The target is a PqqD family protein from Clostridia.

Target sequence: MKLKDTYISHESDGEQVLVDTSCEFSGVIRNNSTSAFIVELLRHDTTLDEIADAMFEKYDAPRDRLRADAEAVIEKLRSVGAIEE

Starting nanobody, numbered sequentially along the chain: QVQLQESGGGLVQAGGSLRLSCAASGRTDSLEAAGWFRQAPGKEREFVAAVFFRGGITYNADSVKGRFTISRDNAKNTVSLQMNSLKPEDTAVYYCAASLDDIFFVNHIDYWGQGTQVTVSS

Predicted complex (target, then binder):
């Protein structure tokens, strides 16, 4: 899975605003710094387990918790059609 | 369970300013984002500006960047849109919108206001 190439990000104060350039009139999505990290991993084709492993290298938290957080972010992006399977 | 009421619309000459307000009532403590869309005759409803309540993050559409400023007054449950340097192209019905999460997309909005007309004459 990966994020559609039409999505660009704007960074501010460790937060991210995600915009679909093919449909800018639709609105915007806000991501915190952790969600932004996951979004950047989704720039290339990847898996939930690969994302969880990358998060585990970066964050001092249980891997099961990091995997659940990543899954929630991915589901949010799927709900607006931002993910290519 | 949330009602949104816009005010401040009207007729203004090009180059002028208006300030829109949106008052929220009801069960407002679950809202995560609010902002504005607009719809000109014969066009689709388009994003204008949003504020995300956690962190106070704001974003303006490119077409209004530098001219419009969105702000929120937590104590009054009010979101405002200051519109400066108005152009005839800004003529539209402006809708207040609110979301229960960090997704502020036209297809994902949980609550809509009734709209307020803004008309910019040349």
């Amino acid at each position: 899975m990966k994020l559609k190439d039409t999505y660009i990000s704007h960074e501010s104060d460790g937060e991210q605003v995600l915009v679909d350039t093919s449909c800018e009139f639709s609105g915007v999505i806000r991501n915190n710094s952790t969600s932004a990290f996951i979004v950047e991993l989704l720039r290339h084709d990847t898996t939930l387990d690969e994302i969880a492993d990358a998060m585990f290298e970066k964050y001092d938290a249980p891997r099961d918790r990091l995997r659940a957080d990543a899954e929630a972010v991915i589901e949010k992006l799927r709900s607006v059609g931002a993910i290519e399977e | 369970q949330v009602q949104l009421q816009e005010s401040g619309g009207g007729l203004v000459q090009a180059g002028g300013s208006l300030r829109l307000s949106c008052a929220a009532s009801g069960r407002t403590d679950s809202l995560e984002a609010a902002g504005w869309f607009r719809q000109a005759p014969g066009k689709e409803r388009e994003f204008v500006a949003a504020v995300f309540f956690r962190g106070g993050i704001t974003y303006n559409a490119d077409s209004v960047k530098g001219r419009f400023t969105i702000s929120r007054d937590n104590a009054k449950n009010t979101v405002s849109l200051q519109m400066n340097s108005l152009k005839p192209e800004d003529t539209a019905v402006y809708y207040c919108a609110a979301s229960l999460d960090d997704i502020f997309f036209v297809n994902h909005i949980d609550y809509w206001g009734q709209g307020t007309q803004v008309t910019v004459s040349s």

All structures and binding changes described here are a computational model's predictions, not experimental observations.

## Mutant 1: A50→W

The first replacement, A50→W, was in the binder's CDR2, where alanine only grazed the target's V28. The predicted effect was strongly negative, and no reliable complex was modelled. Tryptophan probably needed far more room than there was beside V28. The starting design remained the current lead.

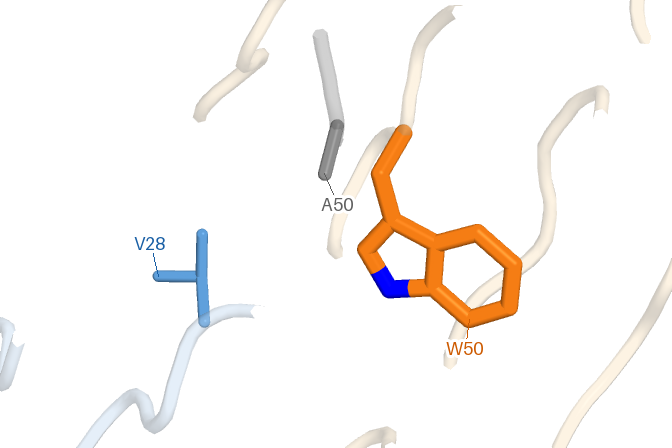
The A50→W site beside target V28, with the old side chain in gray, the new one in orange and target residues in blue. These views use one predicted model apiece and draw its polar contacts as dashes; the description keeps to bonds found in a majority of the models.

## Mutant 2: F52→V

Also in CDR2, the binder's F52 rested against target V28 and R30. The replacement F52→V was predicted to weaken binding greatly and left the docking uncertain. Valine is hydrophobic but short, so it probably could not cover both residues as the phenyl ring had.

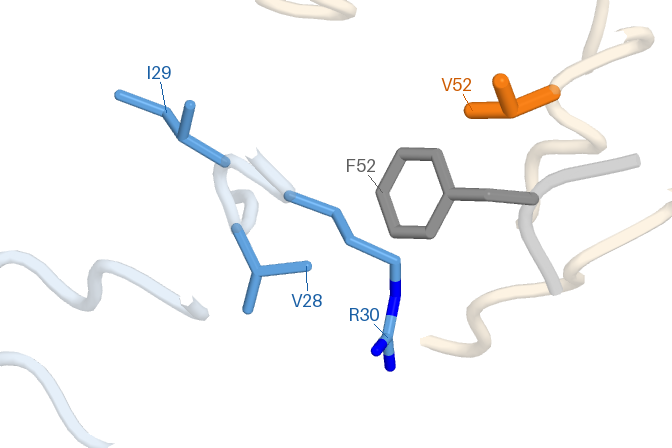
F52→V with target V28, I29 and R30.

## Mutant 3: F52→Q

F52→Q put a flexible, polar side chain in place of the same ring over target V28 and R30. This mutant underperformed badly in silico, with no dependable pose. Glutamine reaches farther than valine, but its amide is probably a poor partner for V28 and the hydrocarbon stem of R30.

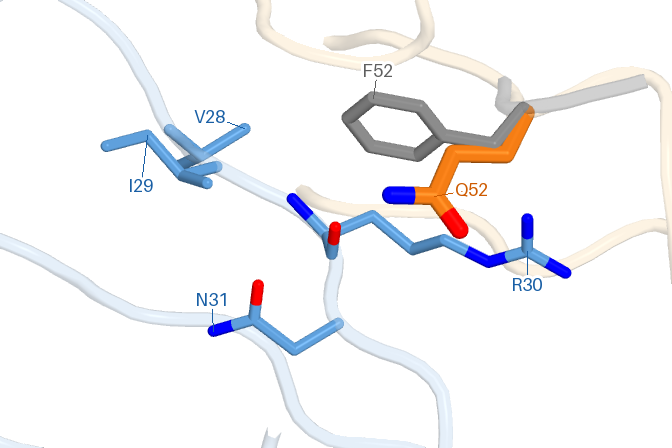
F52→Q laid onto the current lead's pose, with target V28, I29, R30 and N31.

## Mutant 4: Y59→V

The binder's Y59, in CDR2, hydrogen-bonded to target H10 and lay across H10, V17, V19 and V28, all on strands. Y59→V was predicted to diminish binding. Valine kept V17 and V28 but lost H10 and V19, and binder I57 parted from target E15. New contacts made by binder F47 and F105 did not compensate. A small branched group probably covered this broad patch less well than a flat ring.

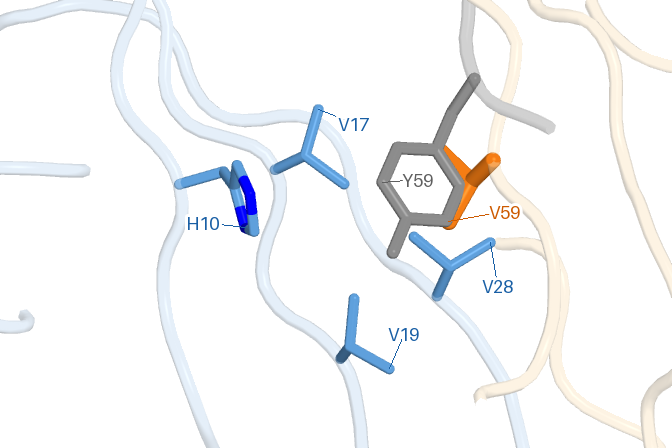
Y59→V with target H10, V17, V19 and V28.

## Mutant 5: Y59→K and F104→G

Y59→K placed a positive charge where tyrosine had covered target H10 and the nearby valines. It came with F104→G in CDR3, at a residue whose backbone hydrogen-bonded to that of target V28. The pair was computed to be highly unfavorable, and no trustworthy pose emerged. Lysine may have suited the greasy patch poorly, and glycine may have loosened the loop, but their effects could not be separated.

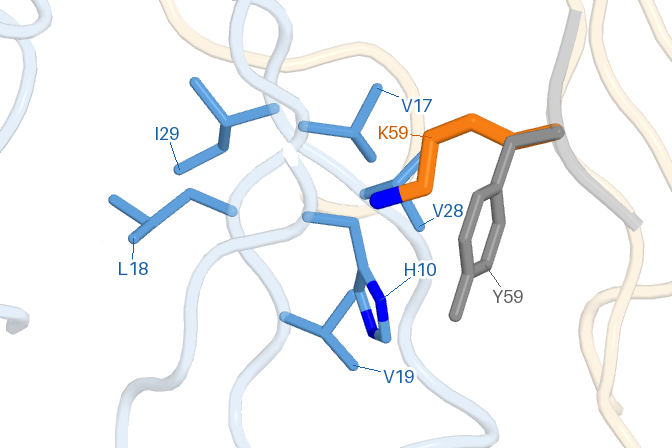
Y59→K laid onto the current lead's pose, with target H10, V17, L18, V19, V28 and I29.

## Mutant 6: Y59→H

Y59→H offered a smaller, more polar ring to tyrosine's partners, target H10, V17, V19 and V28. Predicted binding was essentially unchanged, and the starting design stayed in the lead. Histidine touched only V17 and V28, just as valine had, so the contacts did not explain why it fared better than valine. A flat aromatic shape may have mattered more than the hydrogen bond to H10.

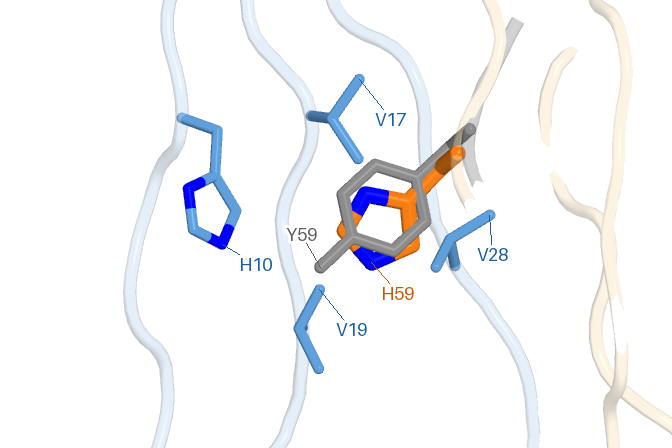
Y59→H with target H10, V17, V19 and V28.

## Mutant 7: F52→H

F52→H made a similar exchange of rings at the position that lay on target V28 and R30. It was predicted to diminish binding sharply, and the complex could not be modelled with confidence. Together with the valine and glutamine results, this suggested that the site needed a side chain both large and nonpolar.

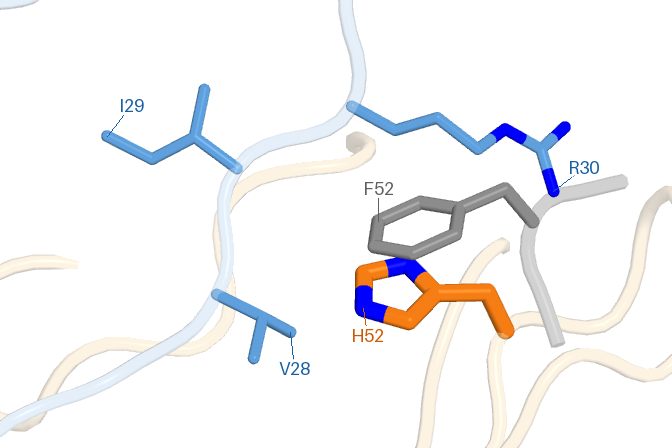
F52→H with target V28, I29 and R30.

## Mutant 8: D102→N and N107→D

This mutant combined D102→N and N107→D in CDR3. Binder D102 had leaned on target R30, forming a salt bridge and a backbone-to-backbone hydrogen bond with it, while N107 had no lasting target contact. The pair was predicted to strengthen binding, and both replacements entered the current lead.

N102 gave up the salt bridge and packing but kept the backbone pairing, and its side chain hydrogen-bonded to the R30 backbone and to target K76. Unlike a carboxylate, an amide can donate hydrogen bonds as well as accept them, which may have suited this spot. D107 made no steady contact either, but an indirect contribution could not be excluded.

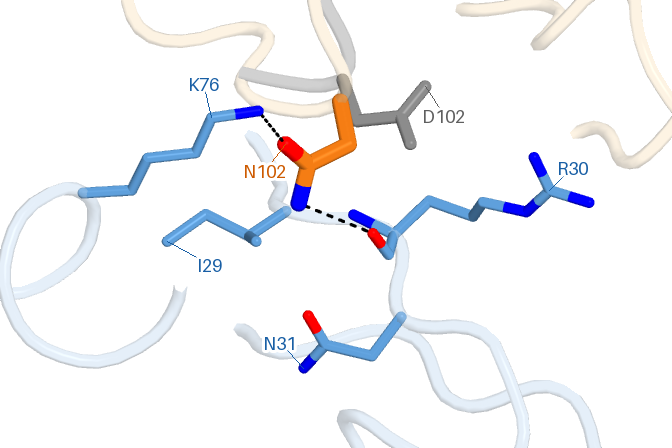
D102→N with target I29, R30, N31 and K76.

## Mutant 9: I103→F

In the current lead, I103 of CDR3 sat between the target's strand residue I29 and helix residues K76 and V80. The predicted effect of I103→F was negative. Phenylalanine retained those partners and reached target L77, while binder D101 gained a salt bridge to K76 and N102 packed against R30. The added contacts did not account for the result; perhaps the ring fitted the space only with strain.

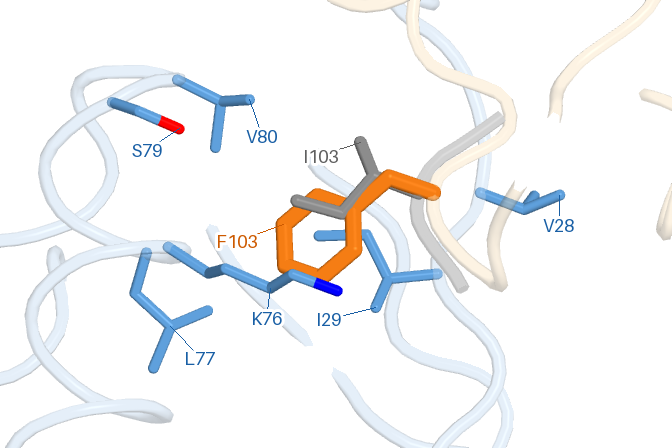
I103→F with target V28, I29, K76, L77, S79 and V80.

## Mutant 10: F104→S

The only steady target contact of binder F104 was its backbone hydrogen bond with V28. F104→S was predicted to weaken binding severely and gave no convincing pose. Serine can form the same backbone bond, so that contact alone offered no explanation. The ring may have supported CDR3 from within the nanobody, a role that glycine in the earlier double mutant would also have left unfilled.

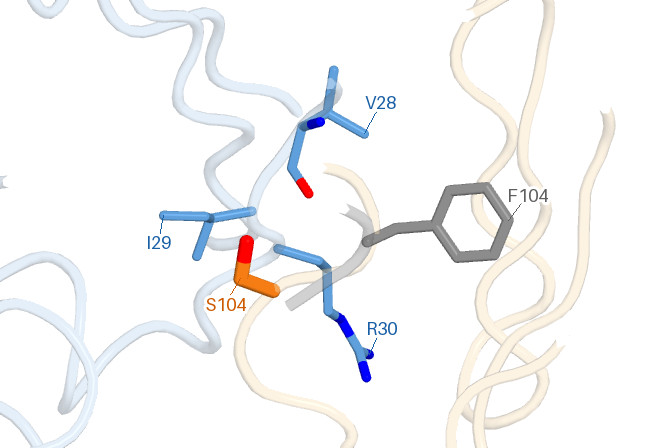
F104→S laid onto the current lead's pose, with target V28, I29 and R30.

## Mutant 11: I103→L

I103→L kept the size of the side chain touching target I29, K76 and V80 but moved its branch point. The mutant underperformed the current lead in silico. Leucine held on to I29 alone. Gains elsewhere, including a salt bridge from binder R54 to target E15, did not make up the difference. With phenylalanine also disfavored, isoleucine's particular shape seemed to matter more than hydrophobicity alone.

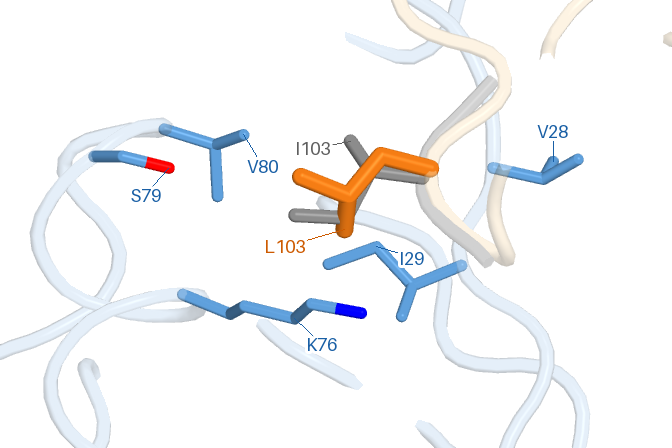
I103→L with target V28, I29, K76, S79 and V80.

## Mutant 12: N102→D and V106→A

N102→D restored aspartate where asparagine had hydrogen-bonded to target R30 and K76, and V106→A shortened a CDR3 residue whose backbone paired with target S26. Together they were computed to be unfavorable. D102 kept the backbone pairing and leaned on R30, but lost the amide's bonds without recovering the salt bridge. A106 had no stable contact, and binder framework residues E46 and F47 lost interactions with target F25. The result was consistent with a preference for asparagine, though either replacement could have been responsible.

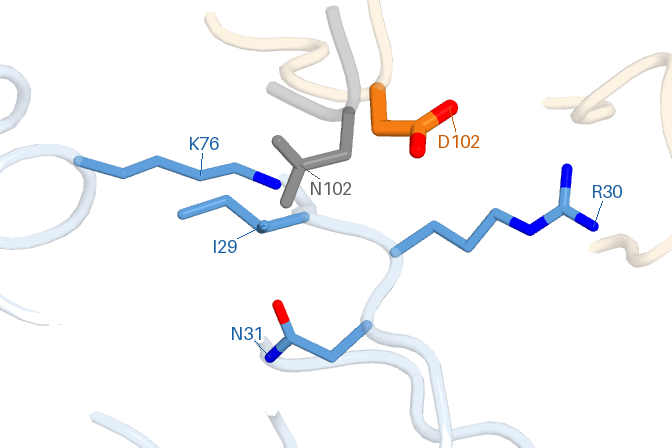
N102→D with target I29, R30, N31 and K76.

## Mutant 13: Y59→W

Y59→W enlarged the ring that spanned target H10, V17, V19 and V28 and removed its hydroxyl. This replacement was predicted to boost binding and was carried into the current lead. Tryptophan packed against the same residues without the hydrogen bond to H10. Its broader face probably buried the valine-rich surface more fully, in keeping with the earlier sign that this bond was dispensable.

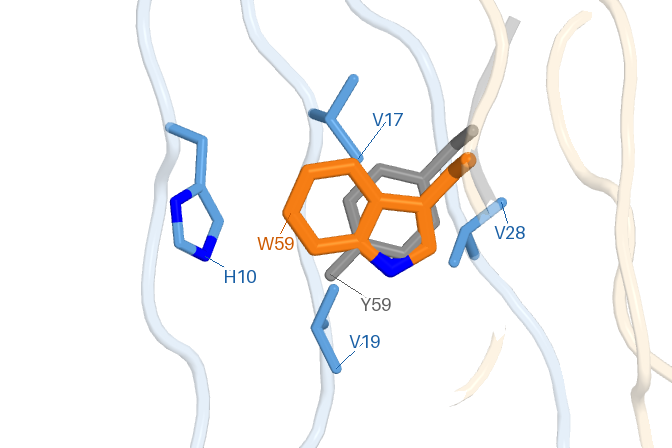
Y59→W with target H10, V17, V19 and V28.

## Mutant 14: D101→E

D101→E lengthened an acidic CDR3 residue that just brushed target K76. Although the charge was preserved, the predicted effect was markedly negative. E101 found no steady partner, and the backbone hydrogen bond between binder F47 and target F25 disappeared. These modest changes hardly explained so large a penalty. The shorter aspartate may have helped set the loop's conformation.

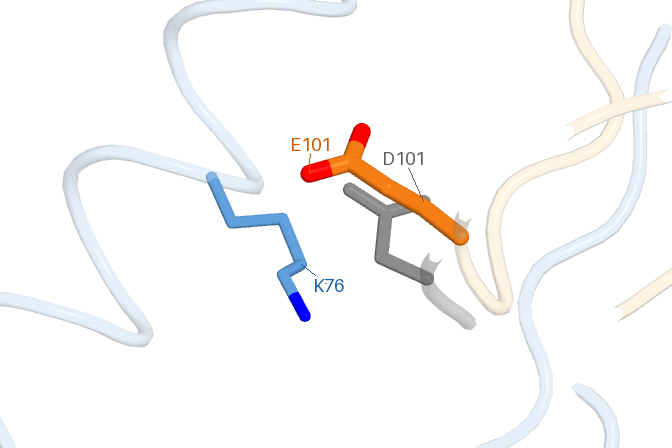
D101→E beside target K76.

## Mutant 15: W59→D and I103→L

W59→D put a small acid in place of the ring on target H10, V17, V19 and V28, while I103→L altered the residue against I29, K76 and V80. The mutant fell far below the current lead in silico and had no well-defined pose. Leucine alone had carried a smaller penalty in an earlier lead, so a charge facing the valines probably added to the damage.

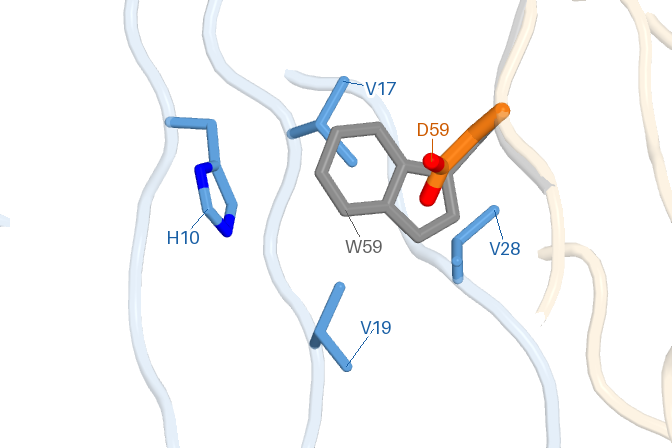
W59→D laid onto the current lead's pose, with target H10, V17, V19 and V28.

## Mutant 16: F105→G

Binder F105, in CDR3, packed widely against target Y7, S26, G27, V28, I29 and V80. F105→G removed that side chain altogether. The change was computed to be favorable, and this mutant became the current lead.

Glycine only skimmed target F25, S26 and G27, but the surrounding interface rearranged. Binder F47 traded its backbone bond with F25 for a hydrogen bond and packing with S26, and I103 took up contact with F25 as E46 lost it. Binder D62 also no longer sat near the like-charged target E24. Removing the ring may have let the target's F25–S26 loop settle more comfortably against the nanobody.

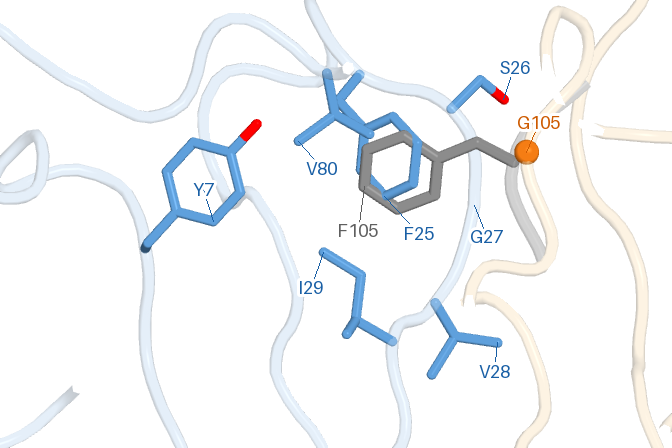
F105→G with target Y7, F25, S26, G27, V28, I29 and V80.

## Mutant 17: G105→Q

G105→Q returned a side chain to the position where glycine lightly touched target F25, S26 and G27. It was predicted to weaken binding. Glutamine packed along target S26 through I29, and the older arrangement largely returned: binder E46 and F47 regained their interactions with F25, and F47 left S26. Binder V106 paired with the S26 backbone, while I57 lost target R30. Like phenylalanine, glutamine seemed to obstruct the fit that glycine allowed.

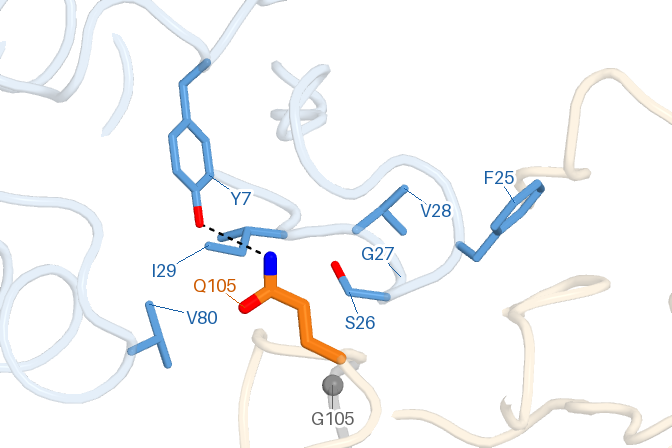
G105→Q with target Y7, F25, S26, G27, V28, I29 and V80.

## Mutant 18: R54→L

In the current lead, R54 of CDR2 engaged target R30 only through a hydrogen bond from the binder's backbone. The predicted effect of R54→L was neutral, and it was not adopted. Leucine preserved that bond, and binder V106 gained a backbone pairing with target S26. The arginine side chain apparently contributed little here.

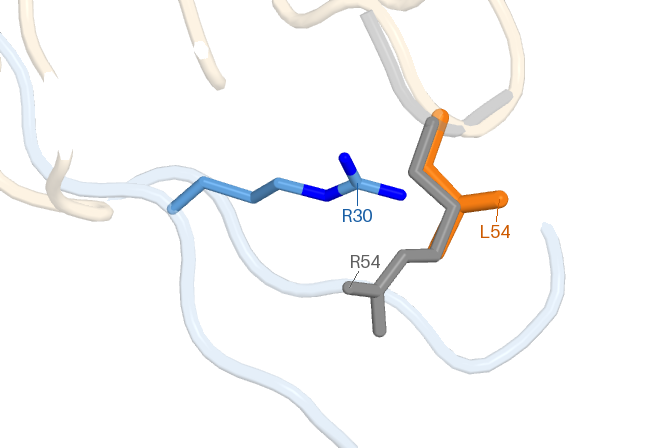
R54→L beside target R30.

## The final design

The best design overall was mutant 16, carrying Y59→W, D102→N, F105→G and N107→D. It far outperformed the starting nanobody in silico, and its interface was modelled with confidence.

Final sequence: QVQLQESGGGLVQAGGSLRLSCAASGRTDSLEAAGWFRQAPGKEREFVAAVFFRGGITWNADSVKGRFTISRDNAKNTVSLQMNSLKPEDTAVYYCAASLDNIFGVDHIDYWGQGTQVTVSS

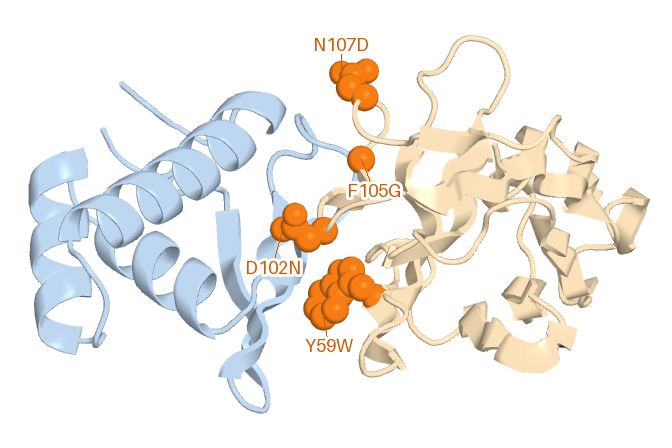
The whole final complex, with the target in pale blue, the binder in pale orange and side chains that differ from the start as orange spheres.

## What the predictions favor

The modelled interface centered on the target's strand around V28 and R30, which paired with the binder's backbone at F104 and N102. The predictions favor surrounding that pairing with well-fitted nonpolar groups: phenylalanine at binder position 52 over V28 and R30, tryptophan at 59 over H10 and the valines, and isoleucine at 103 between I29 and the helix. They also favor asparagine at 102 for its bonds to R30 and K76, although it was introduced only alongside D107. Binder F47, I57 and H108 completed the interface near target S26, E15 and S79, respectively, but were never varied.

The predictions further favor glycine at binder position 105, a small residue at 50, and keeping D101 and F104 despite their sparse side-chain contact with the target. Position 54 tolerated leucine. They argue against bulk at 50 or 105, smaller or polar residues at 52, reshaping 103, and losing the ring at 59, probably most of all to a charged group. Here, a fit that suited the whole interface appeared to matter more than extra contacts.